# Shaping a minibinder against an LVIVD repeat protein

The starting design was a 65-residue minibinder with strands, loops and a helix, and the modelling could not say reliably how it sat on its target, an LVIVD repeat-containing protein from Cytophagales.

Target sequence, possibly one domain of the protein: MKHLFPPLCLRRFLSPLLLLAVFGCEINRESDPDRTFQGLRPVYATYEEIRTIQTLGPQPLKNPGKIYVKGSYLFINEPGKGIHIVDNSDPATPKKLAFVSVPANVDMAVKENVLYVDNAVDLVALDITDPRKVTVLKRIKDAYPYPSYPQQRGVQFECANPEKGVVVRWETAQLTNPKCYR

Starting binder: KLEVIGDDGEDLSFFDLFSEDYEILSITPAKDEENTENTFYFRVNALDKNGDFKTFLVRLTFDDN

Backbone model:
């Protein structure tokens, strides 16, 4: 008489029960319902829109940033929007001359006759030798990291897609199965 | 009008800040002042001839047009 255990009987008992349990769990997990969460969604500007720098007529100052003084002229940053140019040759009556629109601009710096501004993800050099005729000298594309995350930590958010443009702000939204977290 | 606001005995103009008497370090918004539609406040941070730090409050006012 053989004293070996019949491997076929053990295999039969394990095979049917194990297969059913494994299939049930995996299949149910794959069909889980969608989940919605309150989180943040990116708002884009197209690259063409954001990279358009124009000299406009004078604009109202609203929330001015830094001032740089060049001779009798003032260059006044308007964060998010661009740079005011003011003729201060008579300090009793400063006169708004122009506004250089630089979308999503945050800051500026001056060295000699060059005004350096951020323009979303780019660095732009402006010739300010003649404050009445400001021109673009150079654009360094993608000089800054793409803004892939909201400033807030501990939030779920819709992942940014650089092919849609540059993220210029984040807004509250209901998100379905969000894949990004900060 | 662009004017230095401060200690009543100073009698400085804005242009005096750009003389050889001062080295201008920064000119930034004066966050503790309340701007209006046509009046805006800035602080000028500078070094004087002695190397001492000075801070001036400056007011920029545009005509109402």
């Amino acid at each position: 008489m053989k004293h070996l255990f019949p491997p076929l009987c053990l295999r039969r008992f394990l095979s049917p029960l194990l297969l059913l349990a494994v299939f049930g769990c995996e299949i149910n997990r794959e069909s889980d319902p969608d989940r919605t969460f309150q989180g943040l969604r990116p708002v884009y500007a197209t690259y063409e829109e954001i990279r358009t720098i124009q000299t406009l007529g004078p604009q109202p100052l609203k929330n001015p940033g830094k001032i740089y003084v060049k001779g009798s002229y003032l260059f006044i940053n308007e964060p998010g929007k661009g740079i005011h140019i003011v003729d201060n040759s008579d300090p009793a009556t400063p006169k708004k001359l122009a506004f250089v629109s630089v979308p999503a601009n945050v800051d500026m710096a001056v060295k000699e006759n060059v005004l350096y501004v951020d323009n979303a993800v780019d660095l732009v050099a402006l010739d300010i030798t003649d404050p009445r005729k400001v021109t673009v000298l150079k654009r360094i594309k993608d000089a800054y990291p793409y803004p892939s995350y909201p400033q807030q930590r501990g939030v779920q958010f819709e992942c940014a897609n650089p092919e849609k443009g540059v993220v210029v702000r984040w807004e509250t939204a209901q998100l379905t199965n969000p894949k990004c977290y900060r | 009008k662009l004017e230095v606001i401060g200690d009543d005995g100073e009698d400085l103009s804005f242009f005096d800040l750009f003389s050889e008497d001062y080295e201008i370090l920064s000119i930034t918004p004066a966050k503790d002042e309340e701007n209006t539609e046509n009046t805006f406040y800035f602080r000028v941070n500078a070094l004087d001839k002695n190397g001492d730090f000075k801070t001036f409050l400056v007011r920029l006012t545009f005509d109402d047009n």

All structures here were computed, so every effect on binding is a prediction rather than a measurement. Each variant was made from the best design so far, called the working design, and compared with it.

## The helix and the N-terminus

The first swap was F14→I, in the binder's helix, and my read was a probable loss in predicted affinity. Isoleucine kept the position hydrophobic but replaced a flat ring with a smaller, beta-branched side chain. Neither version had a dependable placement on the target, so there were no contacts to explain the difference. F14 stayed.

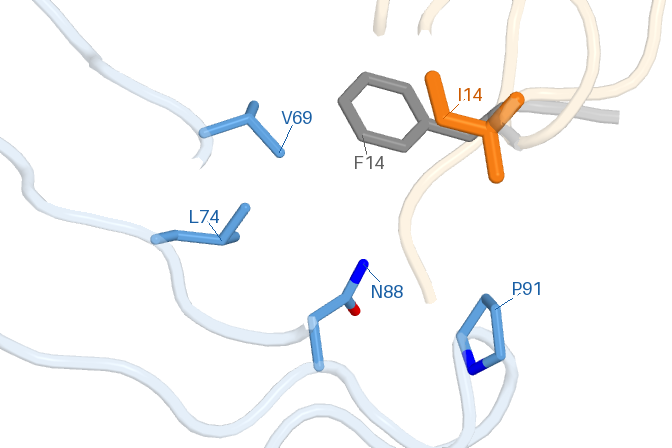
The binder's F14→I swap, with the old side chain in gray, the new one in orange, and target residues V69, L74, N88 and P91 in blue. Throughout, dashed lines are the polar contacts of just the one model drawn; a bond that most other predictions lack is treated as absent in the text.

With K1→M in the first strand and E20→D in a loop, the binder likely ranked far above the working design in predicted binding. It now took up a definite position, with M1 resting against target A92, while D20 made no lasting contact with the target. An uncharged methionine plausibly suited the small nonpolar surface of an alanine, but the swaps arrived together and neither could take the credit alone. Both were carried forward.

In this new working design, the binder's N-terminus and helix lay around target V69, L74 and P91. Its second strand paired with the target strand at I67, and its third strand and C-terminal tail met the loop around target L61.

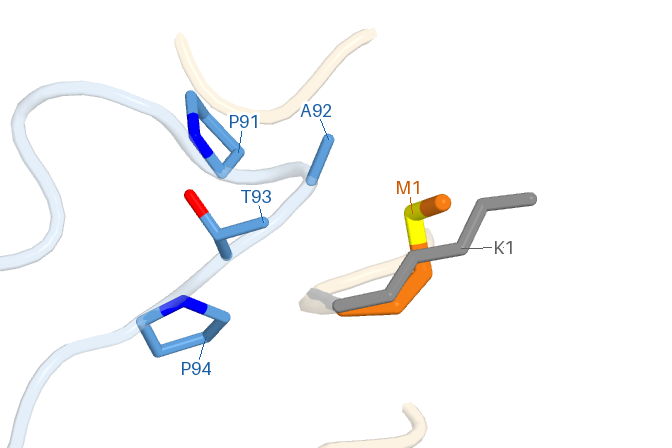
The binder's K1→M swap, with target residues P91, A92, T93 and P94.

Predicted binding by the variant with F14→L and N65→D trailed that of the working design by a wide margin. In the helix, F14 had leaned on target P91. At the C-terminus, N65 had touched target P60 and formed hydrogen bonds to K96 and the backbone of L61. The variant could no longer be placed reliably. Aspartate might seem a natural partner for a lysine, but it lacks the hydrogen-bond donor of asparagine's side chain. That change, the missing ring at position 14, or both could have been responsible.

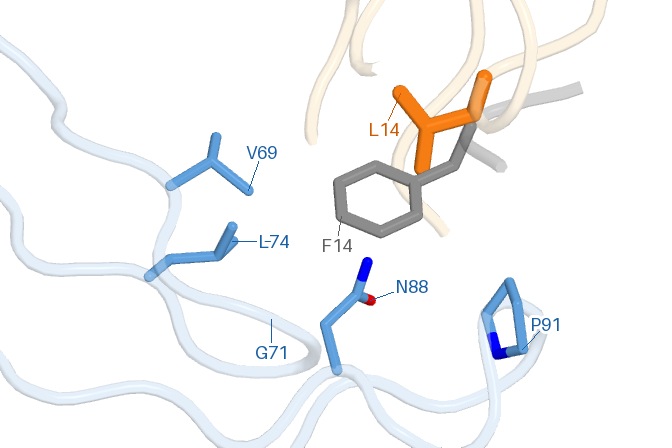
The binder's F14→L swap, with target residues V69, G71, L74, N88 and P91.

My read on F15→Y with F18→L, both in the helix, was that modelled affinity probably fell. Each new residue kept its predecessor's partner, Y15 against target P91 and L18 against target V69. The losses lay elsewhere: binder L2 left target N88, F14 left P91, and N65 left P60. Changing side-chain shapes on the helix may have shifted the whole binder, and the pair was dropped.

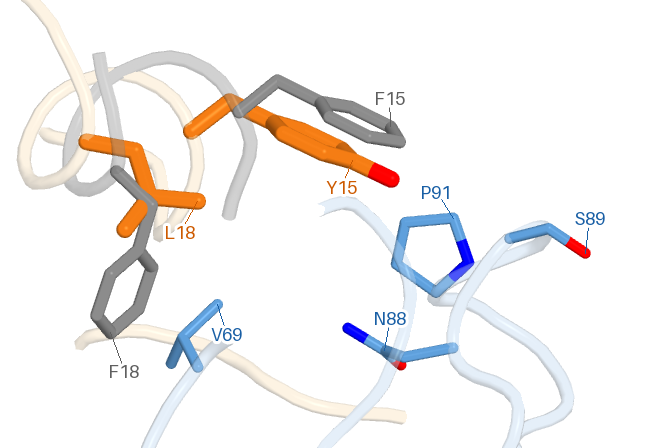
The binder's F15→Y and F18→L swaps, with target residues V69, N88, S89 and P91.

## The strands and their neighbours

With F40→H in the third strand, the binder was expected to rank far below the working design. F40 had covered L61, K62 and P64 in a target loop, whereas histidine reached only L61 and P64. Binder K31 gained hydrogen bonds to target N63 and the backbone of P64, but binder I27 lost its backbone pairing with target I67, and N65 lost both its P60 contact and its bond to L61. The smaller, more polar ring probably fitted this largely nonpolar patch less well, and the new hydrogen bonds did not compensate.

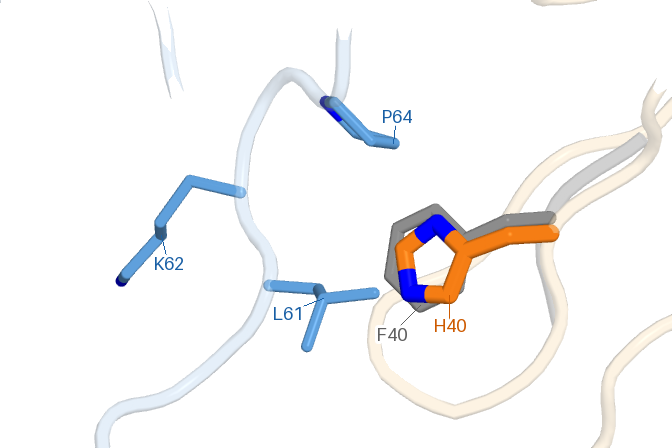
The binder's F40→H swap, with target residues L61, K62 and P64.

Computed binding by the variant with M1→K and F14→E fell far short of the working design's. The restored lysine still lay against target A92, as methionine had, and made a backbone hydrogen bond with it. E14, however, found no steady partner where F14 had met target P91. Binder F15 also came away from P91, and L2 from target L74 and N88. A charge beside this hydrophobic cluster was a plausible cause, although its effect could not be separated from that of the lysine.

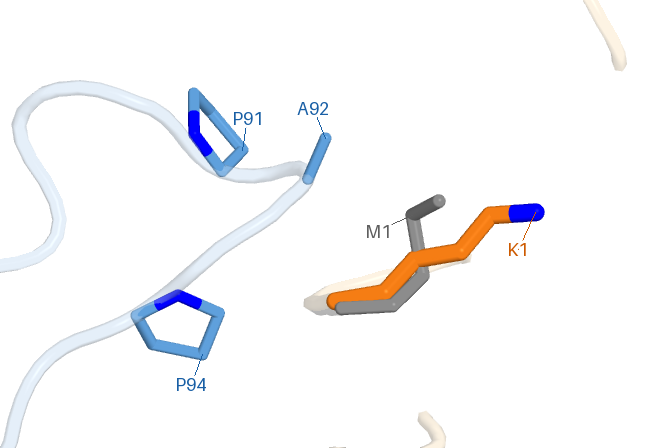
The binder's M1→K swap, with target residues P91, A92 and P94.

For L2→M in the first strand with P29→D in the second, my read was a probable drop in predicted affinity. M2 kept leucine's contacts with target L74 and N88 and its backbone hydrogen bond to P91, and it added packing against P91. D29 stayed against target G65 and gained a backbone hydrogen bond there, which proline, lacking an amide hydrogen, could not have donated. These contacts did not explain the result. Both new residues were more flexible than the old, which may have carried a cost.

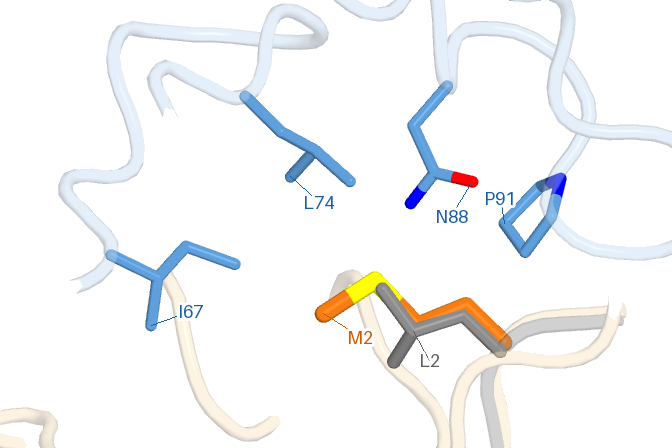
The binder's L2→M swap, with target residues I67, L74, N88 and P91.

With F15→I in the helix and F62→V in the tail, the variant likely ranked far below the working design as a predicted binder. F15 had touched target P91, while F62 had nestled among target L61, V86, P94 and K96. After the swaps, no convincing bound arrangement emerged. F62 had bridged residues far apart in the target's sequence, and valine was probably too short to do so, though the change in the helix may also have mattered.

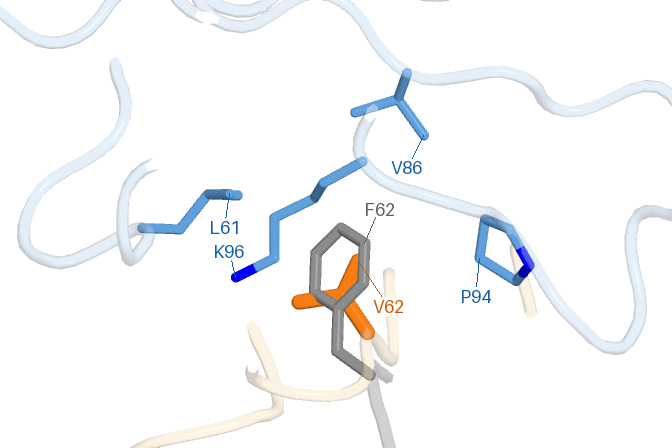
The binder's F62→V swap, with target residues L61, V86, P94 and K96.

Modelled binding by the variant with M1→L and F40→Y lagged far behind that of the working design. L1 kept the contact with target A92 and made a backbone hydrogen bond to it. Y40 held on to target L61 and P64, lost K62, and formed a hydrogen bond to the L61 backbone. Meanwhile binder N65 lost its own bond to that backbone, along with its bond to K96 and its contact with P60. The tyrosine may have displaced the tail, although it was not tried apart from M1→L.

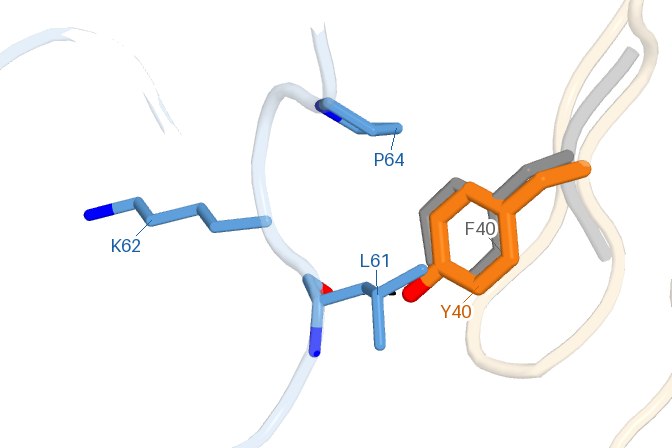
The binder's F40→Y swap, with target residues L61, K62 and P64.

## The loops, the tail and the helix face

My read on D63→P, in the binder's tail, was probably a large loss in computed affinity. The aspartate had made no sustained contact, whereas proline pressed against target T93 and P94, and binder L60 gained a contact with target L74. In exchange, binder L2 parted from N88, F14 from P91, and N65 from P60. Proline restricts the backbone, and here it may have redirected the tail between F62 and N65.

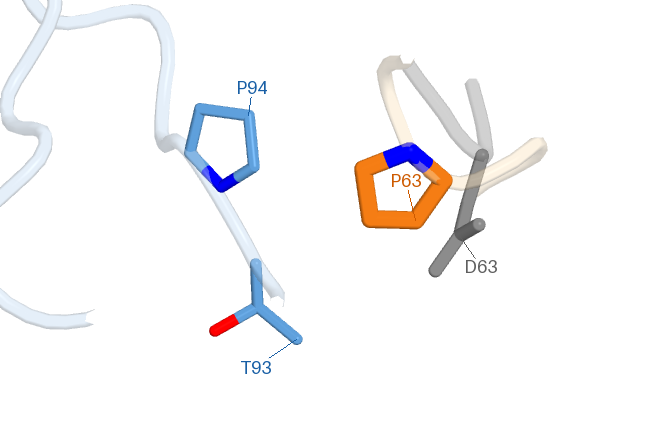
The binder's D63→P swap, with target residues T93 and P94.

With I5→V, in the loop after the first strand, the binder was predicted to rank far below the working design. I5 had no persistent contact with the target, yet removing a single methylene group left the binder without a trustworthy placement. The contacts offered no explanation. One possibility was that I5 supported the binder's own fold.

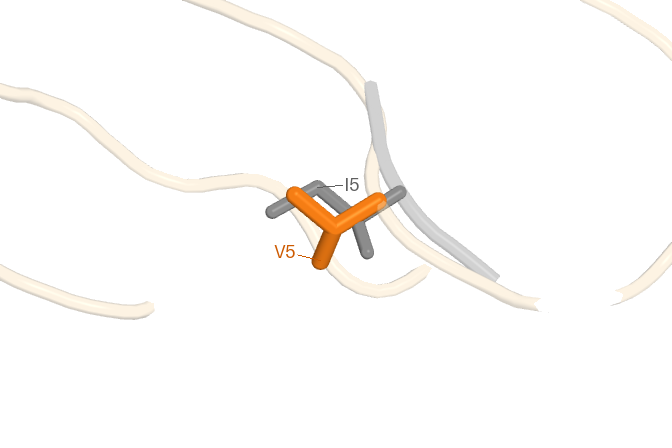
The binder's I5→V swap, with no target residue near enough to be drawn.

Predicted binding by the F18→L variant trailed that of the working design. This helix swap now came without F15→Y. Leucine again touched target V69, as phenylalanine had, and the same contacts disappeared: binder L2 with N88, F14 with P91, and N65 with P60. F18→L was therefore enough to reproduce the earlier pattern, suggesting that the larger ring helped set how the binder sat. The effect of F15→Y alone remained unknown.

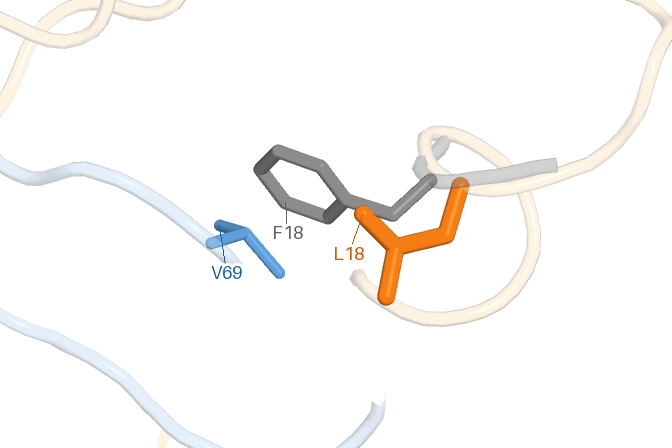
The binder's F18→L swap, with target residue V69.

For F15→L with N65→Y, my read was a probable steep fall in modelled affinity. F15 had rested on target P91, and N65 had tied the tail to target P60, L61 and K96. The variant had no well-defined position on the target. A bulky tyrosine was unlikely to reproduce the hydrogen-bond geometry of a small amide, but the ring at position 15 was removed at the same time, so the cause stayed unresolved.

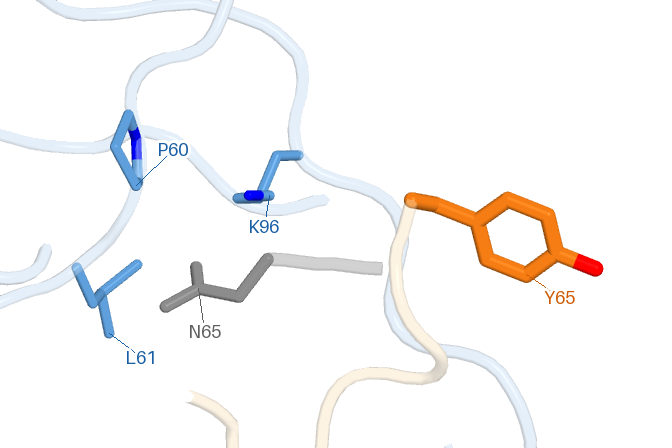
The binder's N65→Y swap, with the variant laid onto the earlier design's pose beside target residues P60, L61 and K96.

With E34→P, in the loop between the second and third strands, the binder likely ranked above the working design in predicted binding. Neither glutamate nor proline held a steady contact with the target, so direct contacts did not account for the gain. Proline may have stiffened the loop connecting two target-facing strands, or removing a negative charge may have helped. P34 joined M1 and D20 in the working design.

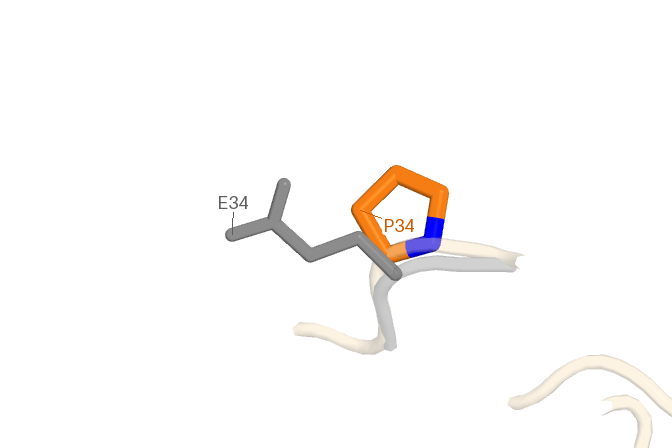
The binder's E34→P swap, with no target residue close enough to be shown.

Computed binding by the variant with G9→L in a loop and F14→Q in the helix fell far behind that of the updated working design. Position 9 had no regular target partner before or after. F14 by now only grazed target V69 and N88, and Q14 merely brushed P91. Farther away, binder F18 gained a contact with target S72, while N65 lost P60 and its hydrogen bonds to L61 and K96. Either replacing a flexible glycine or making the helix face more polar could have shifted the binder enough to release its tail.

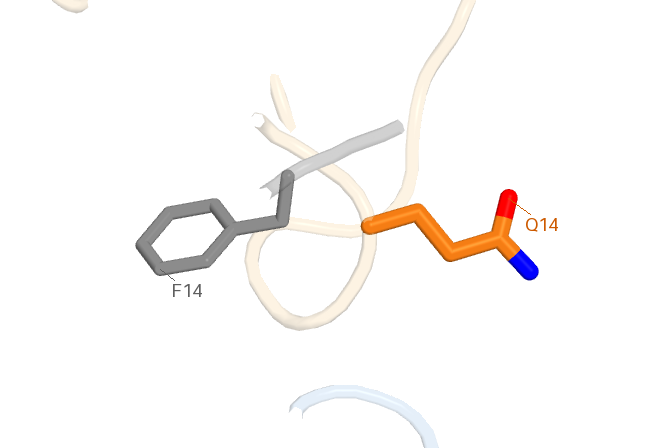
The binder's F14→Q swap, with the old binder laid onto the new pose and no target residue near enough to be drawn.

My read on L2→I with F62→D was probably a large loss in predicted affinity. L2 had lain against target L74 and made a backbone hydrogen bond with P91, and F62 had filled the space among target L61, V86, P94 and K96. The variant could not be positioned with any certainty. Aspartate put a short, charged group where a ring had met mostly nonpolar surface, which was probably costly even with K96 nearby. Beta-branching at position 2 may have contributed too.

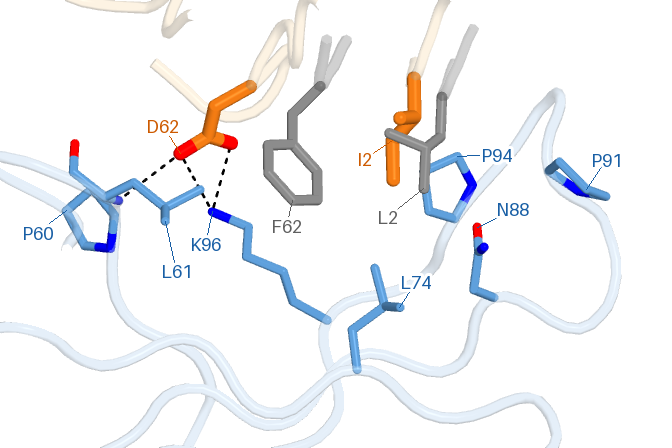
The binder's F62→D and L2→I swaps, with target residues P60, L61, L74, N88, P91, P94 and K96.

## The whole interface

The best design overall carried K1→M, E20→D and E34→P. It ranked far above the start in predicted binding, and its interface was modelled with confidence.

Final binder: MLEVIGDDGEDLSFFDLFSDDYEILSITPAKDEPNTENTFYFRVNALDKNGDFKTFLVRLTFDDN

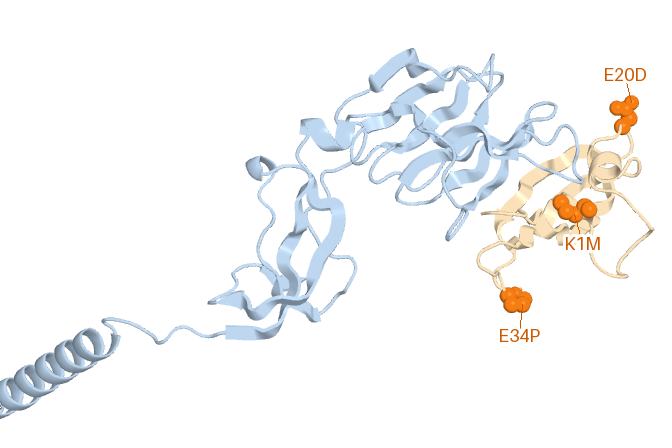
The whole final complex, with the target in pale blue, the binder in pale orange, and side chains that differ from the start as orange spheres.

The predictions favored a binder that combined backbone pairing with hydrophobic packing. Binder I27 paired with target I67, supported by P29 against G65 and F42 against P64 and I67. At the N-terminus, M1 and L2 made backbone hydrogen bonds to target A92 and P91, with nonpolar packing against A92 and L74. Binder L60 rested on target P94. I27, F42 and L60 were never swapped, so their preferences remained untested.

Phenylalanine was favored over leucine at binder position 18, facing target V69, and over histidine at position 40, facing L61 and P64. Evidence from paired swaps also pointed toward a large hydrophobic ring at position 62 and a small amide at position 65, where asparagine bonded to target L61 and K96. Away from the target, the predictions preferred isoleucine at position 5 and proline at position 34.

They argued against proline at position 63 and, less cleanly, against tyrosine at position 40 or replacing L2, G9, F14, F15 or P29. Extra contacts were no guarantee of better predicted binding, particularly when N65 came loose. The favored design kept its aromatic side chains, its backbone pairing and its hydrogen-bonded tail in place together.